# Fitting a nanobody to a PqqD family protein

This site on a PqqD family protein from Gloeobacterales posed a mixed chemical problem. Hydrophobic side chains on its helices lay close to acidic residues and to a strand with exposed backbone groups. A binder had to cover the greasy surface while compensating any polar group it cut off from water.

Target sequence: MNPAQANSTHPQARSDVLGEFLADGSAVLFDPLTSVAHELNPTAALVWDWCDGEHSADQIVAAVEECFGTGGQDCRRDVYYFLAYLEGLGLLARAGEQHP

Starting nanobody (VHH): QVQLQESGGGLVQPGGSLRLSCAASGSILSVASNGWYRQDPGKGRELVALILRDGRIDYAGSVKGRFTISRDNAKNTVYLEMSSLKPEDTAVYYCNAEVPVTPLFGIRFWGQGTQVTVSS

The two are predicted to dock like this:
Amino acid sequence: MNPAQANSTHPQARSDVLGEFLADGSAVLFDPLTSVAHELNPTAALVWDWCDGEHSADQIVAAVEECFGTGGQDCRRDVYYFLAYLEGLGLLARAGEQHP
Amino acid sequence: QVQLQESGGGLVQPGGSLRLSCAASGSILSVASNGWYRQDPGKGRELVALILRDGRIDYAGSVKGRFTISRDNAKNTVYLEMSSLKPEDTAVYYCNAEVPVTPLFGIRFWGQGTQVTVSS
């Protein structure tokens, strides 16, 4: 499983969360465990798309900066906060869970 | 959890007027951008009017000059005043709010919709 699992900075979406990107780059996520839908704006949808277990949080920061031109440390704090937000909703896989 | 409830839809003749209201369950107007969208059966939702947190407003070209979006913070309500209504304005109208989690990342909320039907 995983030298990467010793590093909690590689966020991964739960595999059973159903996601759909919309034409404007936003995304709708459906959590079957709670029966709740979450609609993310386009910047948030990009963060979700990169929660694949293969990218560090810092790589996600870089992706947001590249796609949206946000700059620097403010973007980093926002990304880390938003990743914690997704974890608090239960949308991210726990360490050691299998991913696709 | 933000909840949005639209009201004010109905049947109206061409050239008529309606006022849609969208009541929010939280202090949505202090932190949100708000919009009105509409949807015909089998089609995607089309932006009709948008009011940003800072008060800037944008309208779809097809409704500019006929529709007015406004916001009342004291009543926690967003309005769409529609005039000179045409049959092509017939749709389900949805209120939305985009609430920031951070300055960069936001969550969108939708009401359940109110039907507007313009026919003779």
């Amino acid at each position: 499983m995983n030298p990467a699992q010793a590093n909690s900075t590689h966020p991964q979406a739960r595999s059973d969360v159903l996601g759909e990107f919309l034409a404007d780059g936003s995304a709708v996520l459906f959590d079957p465990l709670t029966s709740v839908a979450h609609e993310l704006n386009p910047t948030a949808a990009l963060v979700w798309d990169w929660c694949d277990g293969e990218h560090s949080a810092d790589q996600i920061v870089a992706a947001v900066e590249e796609c949206f031109g946000t700059g620097g440390q403010d973007c980093r704090r926002d990304v880390y906060y938003f990743l914690a937000y997704l974890e608090g909703l239960g949308l991210l896989a726990r360490a050691g869970e299998q991913h696709p | 959890q933000v909840q949005l409830q639209e009201s004010g839809g109905g049947l109206v003749q061409p050239g008529g007027s309606l006022r849609l209201s969208c009541a929010a369950s939280g202090s949505i107007l202090s932190v949100a951008s708000n919009g009105w969208y509409r949807q015909d059966p089998g089609k995607g939702r089309e932006l009709v009017a948008l009011i940003l947190r800072d008060g800037r407003i944008d309208y779809a070209g097809s409704v500019k000059g006929r529709f007015t979006i406004s916001r009342d913070n004291a009543k926690n309500t967003v309005y769409l005043e529609m005039s000179s209504l045409k049959p092509e304005d017939t749709a389900v109208y949805y209120c939305n709010a985009e609430v920031p989690v951070t300055p960069l990342f936001g969550i969108r909320f939708w009401g359940q919709g109110t039907q507007v039907t313009v026919s003779s």

All structures and binding effects described here were computed, and none was measured at the bench. Numbering runs sequentially along each chain rather than by an antibody scheme. Each mutant was built from and compared with the reference, meaning the best design up to that point.

## 1. E98T

Binder E98, in the CDR3 loop, lay against target N41 and hydrogen-bonded to it. The E98T mutant was predicted to bind the target far worse. No reliable complex emerged, so the cause is uncertain, though threonine may have been too short to replace glutamate there.

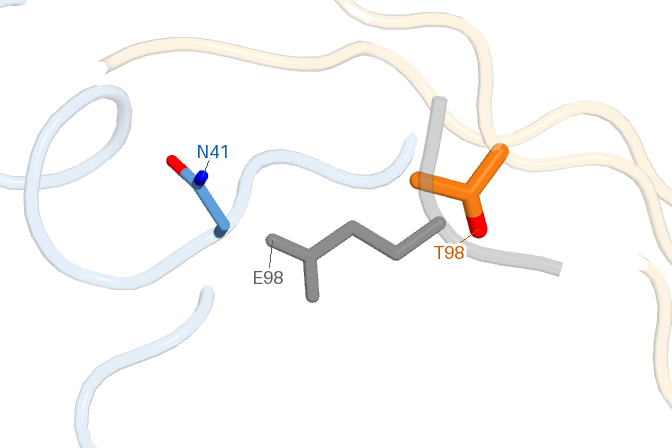
E98T beside target N41, with the old side chain gray, the new one orange and the target blue. Each close-up shows one of several predicted models, with close polar atoms joined by dashes; only those that persist from model to model count as bonds in the text.

## 2. F105H

Binder F105, also in CDR3, filled a largely hydrophobic pocket formed by target helix residues T43, A44, V47, V64, D78, V79 and F82. F105H tended to worsen modelled binding greatly, and the binder could not be placed with confidence. Burying a polar imidazole probably cost more in desolvation than the pocket repaid.

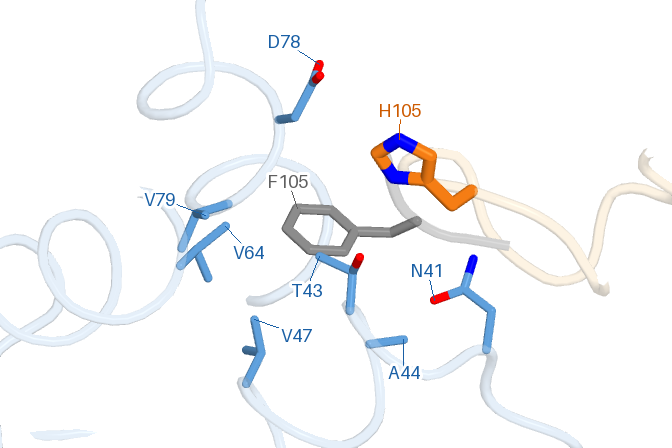
F105H among target T43, A44, V47, V64 and V79.

## 3. E98Y/F105D/G106P

Binder F105 occupied the pocket, while E98 and the backbone of G106 hydrogen-bonded to target N41. For E98Y/F105D/G106P, the model expected binding to fall steeply. It found no dependable arrangement. Aspartate would bring charge into the pocket and proline lacks a backbone NH, but the blame could not be divided among the substitutions.

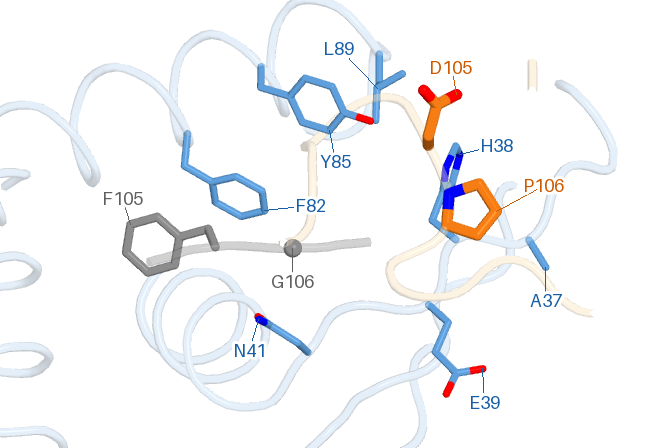
F105D and G106P laid onto the reference pose, near target H38, E39, N41 and F82.

## 4. F105L

The ring of binder F105 reached as far as target V64. F105L left the binder less potent than the reference in the prediction. Leucine kept the other pocket contacts but missed V64. Target N41 gained a backbone hydrogen bond from binder L104 and lost contact with binder R108. Leucine likely offered suitable chemistry with too little volume.

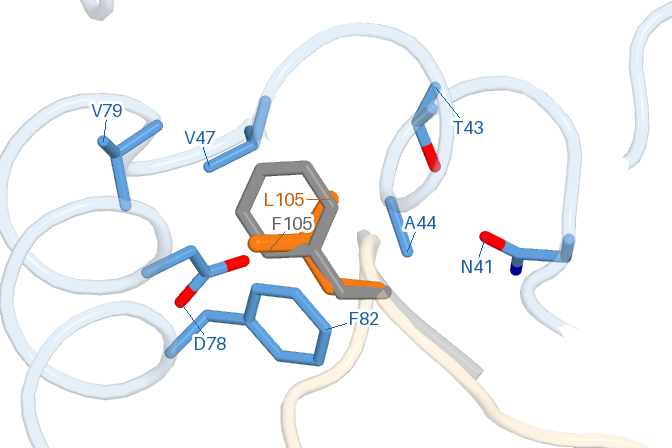
F105L among target T43, A44, V47, V79 and F82.

## 5. G106V

Binder G106 held target N41 through backbone hydrogen bonds alone. The G106V mutant was predicted to bind better and became the reference.

Valine kept those bonds and added side-chain contact with N41. The binder also shifted, bringing its Q1 against target T34 and its V2 against target L89, while its L104 backbone exchanged target D78 for N41 as a partner. Binder E98 lost its bond to N41, and F105 slipped away from target V64. The gain may have come from the added packing, a less flexible loop or the new orientation.

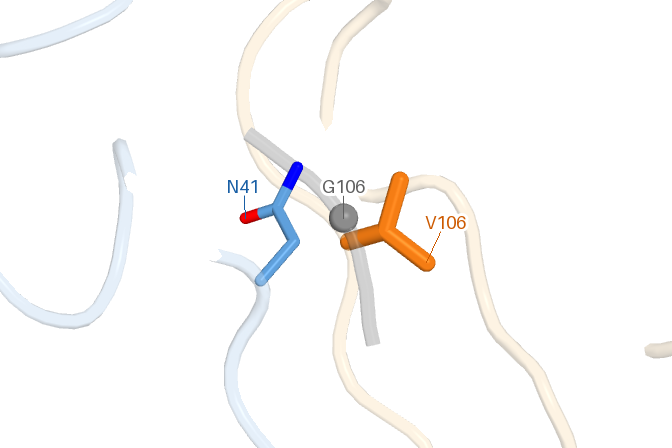
G106V beside target N41.

## 6. P103F/R108T/F109L

In CDR3, P103 grazed target Q73 and D78, R108 made a salt bridge and a backbone hydrogen bond with target E39, and F109 rested on target V36, H38 and L89. Together the substitutions tended to leave computed binding alone, and they were not kept.

F103 only brushed D78, T108 retained just the backbone bond, and L109 lost L89, while binder F105 regained target V64. The salt bridge thus looked dispensable, although opposing effects could have cancelled.

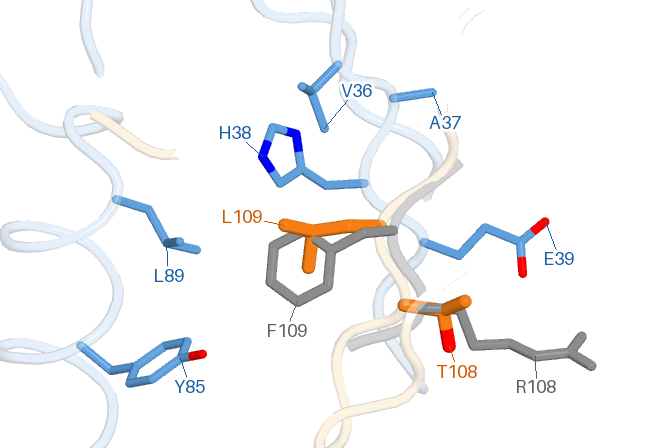
F109L and R108T near target V36, H38, E39 and L89.

## 7. T102I

Binder T102, in CDR3, sat against target helix residues D78 and Y81. For T102I, the model expected binding to fall sharply. Isoleucine touched the same residues, so the contacts did not explain the loss. Possibly the neighbouring carboxylate was better served by a hydroxyl than by extra hydrocarbon.

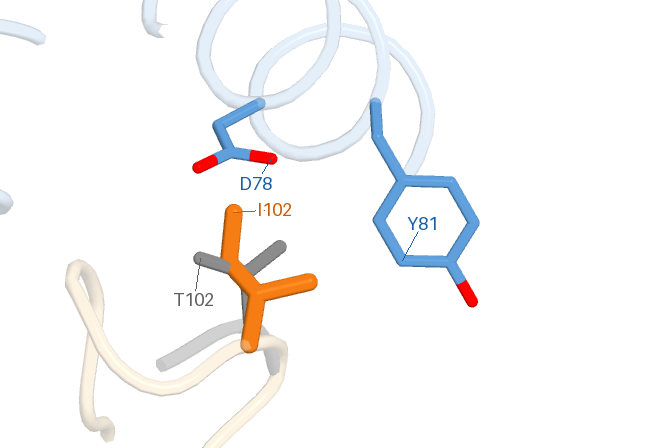
T102I beside target D78 and Y81.

## 8. L104R

Binder L104 touched target T43, and its backbone hydrogen-bonded to target N41 and T43. L104R left the binder about equally potent in the model and was not adopted.

Arginine kept the backbone bonds, met target C75 and formed a salt bridge with target D78. Binder F105 regained target V64, but binder Q1, T102 and F109 lost target T34, Y81 and V36, respectively. These gains and losses plausibly offset each other.

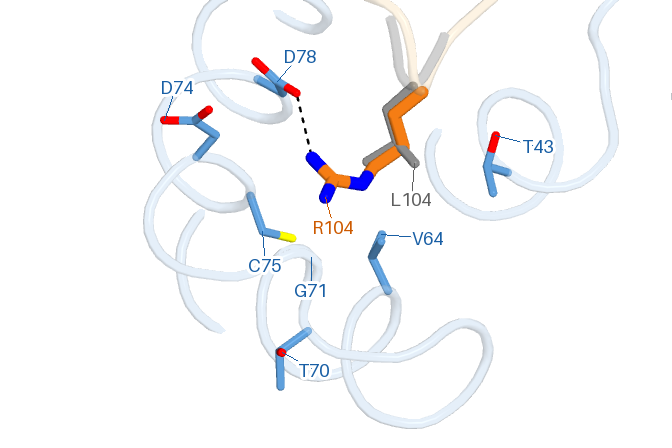
L104R near target T43, T70, C75 and D78.

## 9. T102I/F105G/I107V

Binder T102 contacted target D78 and Y81, F105 filled the pocket, and I107 lay between strand and helix against target H38, L40, F82 and Y85. This mutant was predicted to bind far worse, with no credible complex. Glycine would have emptied the pocket, but T102I had already hurt on its own, and the effect of I107V remained unknown.

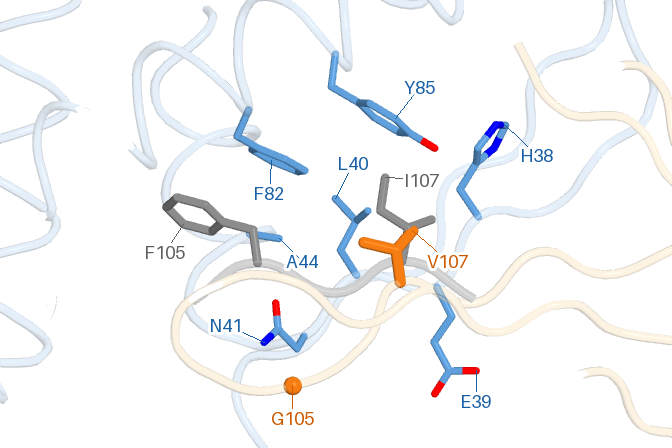
F105G and I107V laid onto the reference pose, near target H38, L40, A44, F82 and Y85.

## 10. F109Y

Binder F109 lay on target V36, H38 and L89. F109Y tended to improve predicted binding and joined G106V in the reference.

Tyrosine stayed against V36 and H38 and added a hydrogen bond to H38, while binder F105 reached target V64 again. These gains apparently outweighed losing the L89 contacts, a backbone bond from binder W110 to target A37, and contact between binder Q112 and target S35.

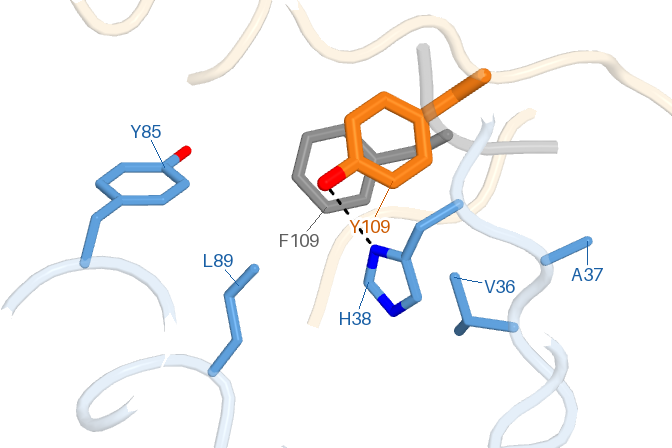
F109Y near target V36, H38 and L89.

## 11. T102F

In this reference, binder T102 hydrogen-bonded to target D78 besides touching D78 and Y81. For T102F, the model expected binding to fall. Phenylalanine kept both neighbours but lost the hydrogen bond, and binder L104 and F105 parted from target D78 and V64, respectively. As with isoleucine, the result suggested a preference for a small polar side chain.

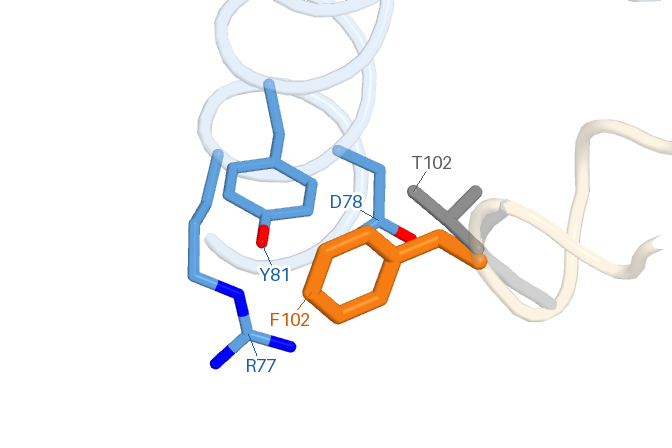
T102F beside target R77, D78 and Y81.

## 12. Y109G

Binder Y109 covered target V36 and H38 and hydrogen-bonded to the latter. Y109G tended to worsen modelled binding severely. Glycine merely skimmed target V36 and A37, and binder L104 lost contact with target D78. Stripping the side chain probably both uncovered the strand and loosened the loop.

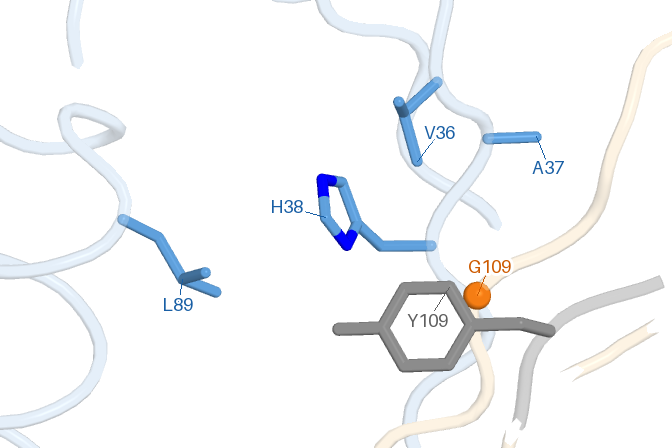
Y109G near target V36, A37 and H38.

## 13. L104V/F105E/Y109D

Binder L104 leaned on target C75 and D78 while making its backbone bonds, F105 sat in the pocket, and Y109 engaged target V36 and H38. This mutant was predicted to bind far worse and could not be positioned reliably. Replacing aromatic rings with carboxylates near an already acidic surface was a likely cause, though no substitution was tested alone.

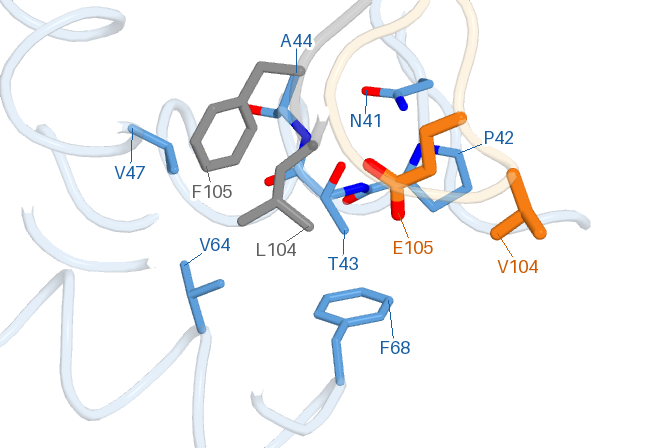
F105E and L104V laid onto the reference pose, near target N41, T43, A44, V47 and V64.

## 14. V99R/I107Y/R108N

In CDR3, V99 scarcely reached target Y85, I107 nestled among target H38, L40, F82 and Y85, and R108 paired with target E39. The combination tended to worsen computed binding greatly, leaving no trustworthy structure. Tyrosine may have crowded the space that isoleucine fitted, but the other substitutions could also have been responsible.

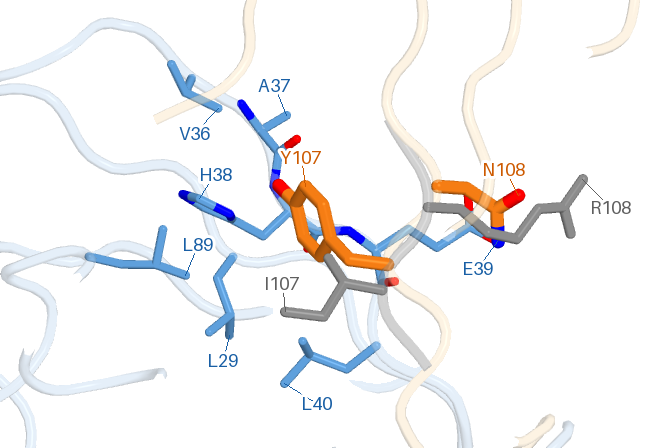
I107Y and R108N laid onto the reference pose, near target H38, E39 and L40.

## 15. S30R/I57T/R108A

Binder S30 in CDR1 and I57 in CDR2 had no consistent target contact, whereas R108 held target E39 by side chain and backbone. For S30R/I57T/R108A, the model expected binding to rise, and all three substitutions entered the reference.

R30 hydrogen-bonded to target Y81, T57 stayed out of the interface, and A108 kept only the backbone bond to E39. Binder Q1 also met target V36. The new CDR1 contact may have helped, but no single substitution could be credited.

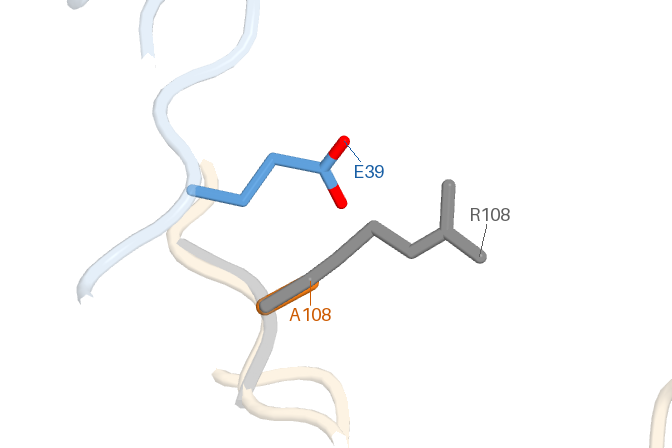
R108A beside target E39.

## 16. V106I

Binder V106 rested against target N41 and bonded to it through the backbone. V106I left predicted potency about level with the reference, so valine stayed. Isoleucine made the same contacts, suggesting that either β-branched residue served and the extra carbon added little.

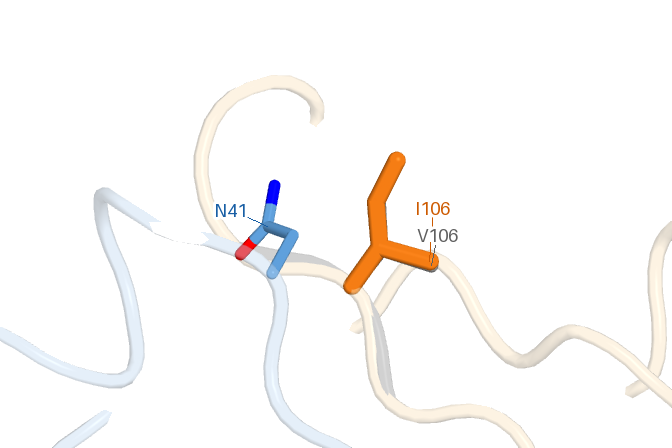
V106I beside target N41.

## 17. F105Y

Binder F105 still occupied the pocket, touching target V47, V64 and V79 among others. The F105Y mutant was predicted to bind far worse, and no convincing bound arrangement appeared. The added hydroxyl probably lacked room or a polar partner, unlike that of binder Y109, which had target H38 nearby.

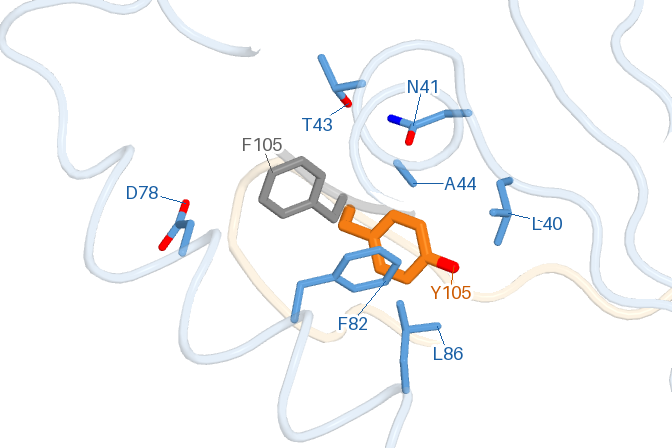
F105Y near target L40, T43, A44, D78 and F82.

## What this target wants from a binder

The best design carried S30R/I57T/G106V/R108A/F109Y. It was predicted to bind far better than the starting nanobody, with a confidently modelled interface.

Final sequence: QVQLQESGGGLVQPGGSLRLSCAASGSILRVASNGWYRQDPGKGRELVALILRDGRTDYAGSVKGRFTISRDNAKNTVYLEMSSLKPEDTAVYYCNAEVPVTPLFVIAYWGQGTQVTVSS

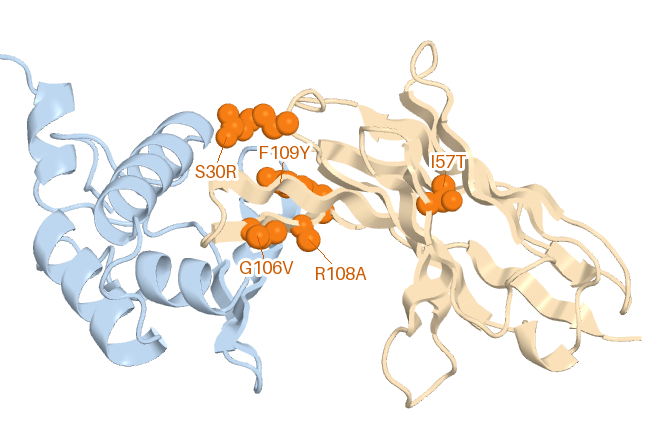
The final complex, with the target pale blue, the binder pale orange and side chains that differ from the start as orange spheres.

The predictions favored a CDR3 that filled the helical pocket while running along the target's strand. Binder position 105 needed phenylalanine: leucine weakened modelled binding, and histidine or tyrosine weakened it much more. Position 102 did better with threonine than with larger hydrophobes beside target D78. Valine or isoleucine suited position 106 against target N41, and tyrosine suited 109, where it could both cover and hydrogen-bond to target H38.

Binder V101 and I107 supplied further hydrophobic contact around target F82 and Y85, though neither was tested alone. Backbone hydrogen bonds from binder positions 104, 106 and 108 survived several side-chain changes, whereas salt bridges to target D78 or E39 brought no clear predicted benefit. Binder R30 offered an extra bond to target Y81, of uncertain individual value.

The predictions argued against polar groups in the pocket, greasy bulk at 102 and removal of the side chain at 109. Combinations placing acids at 105 or 109, or proline at 106, also fared badly in the model.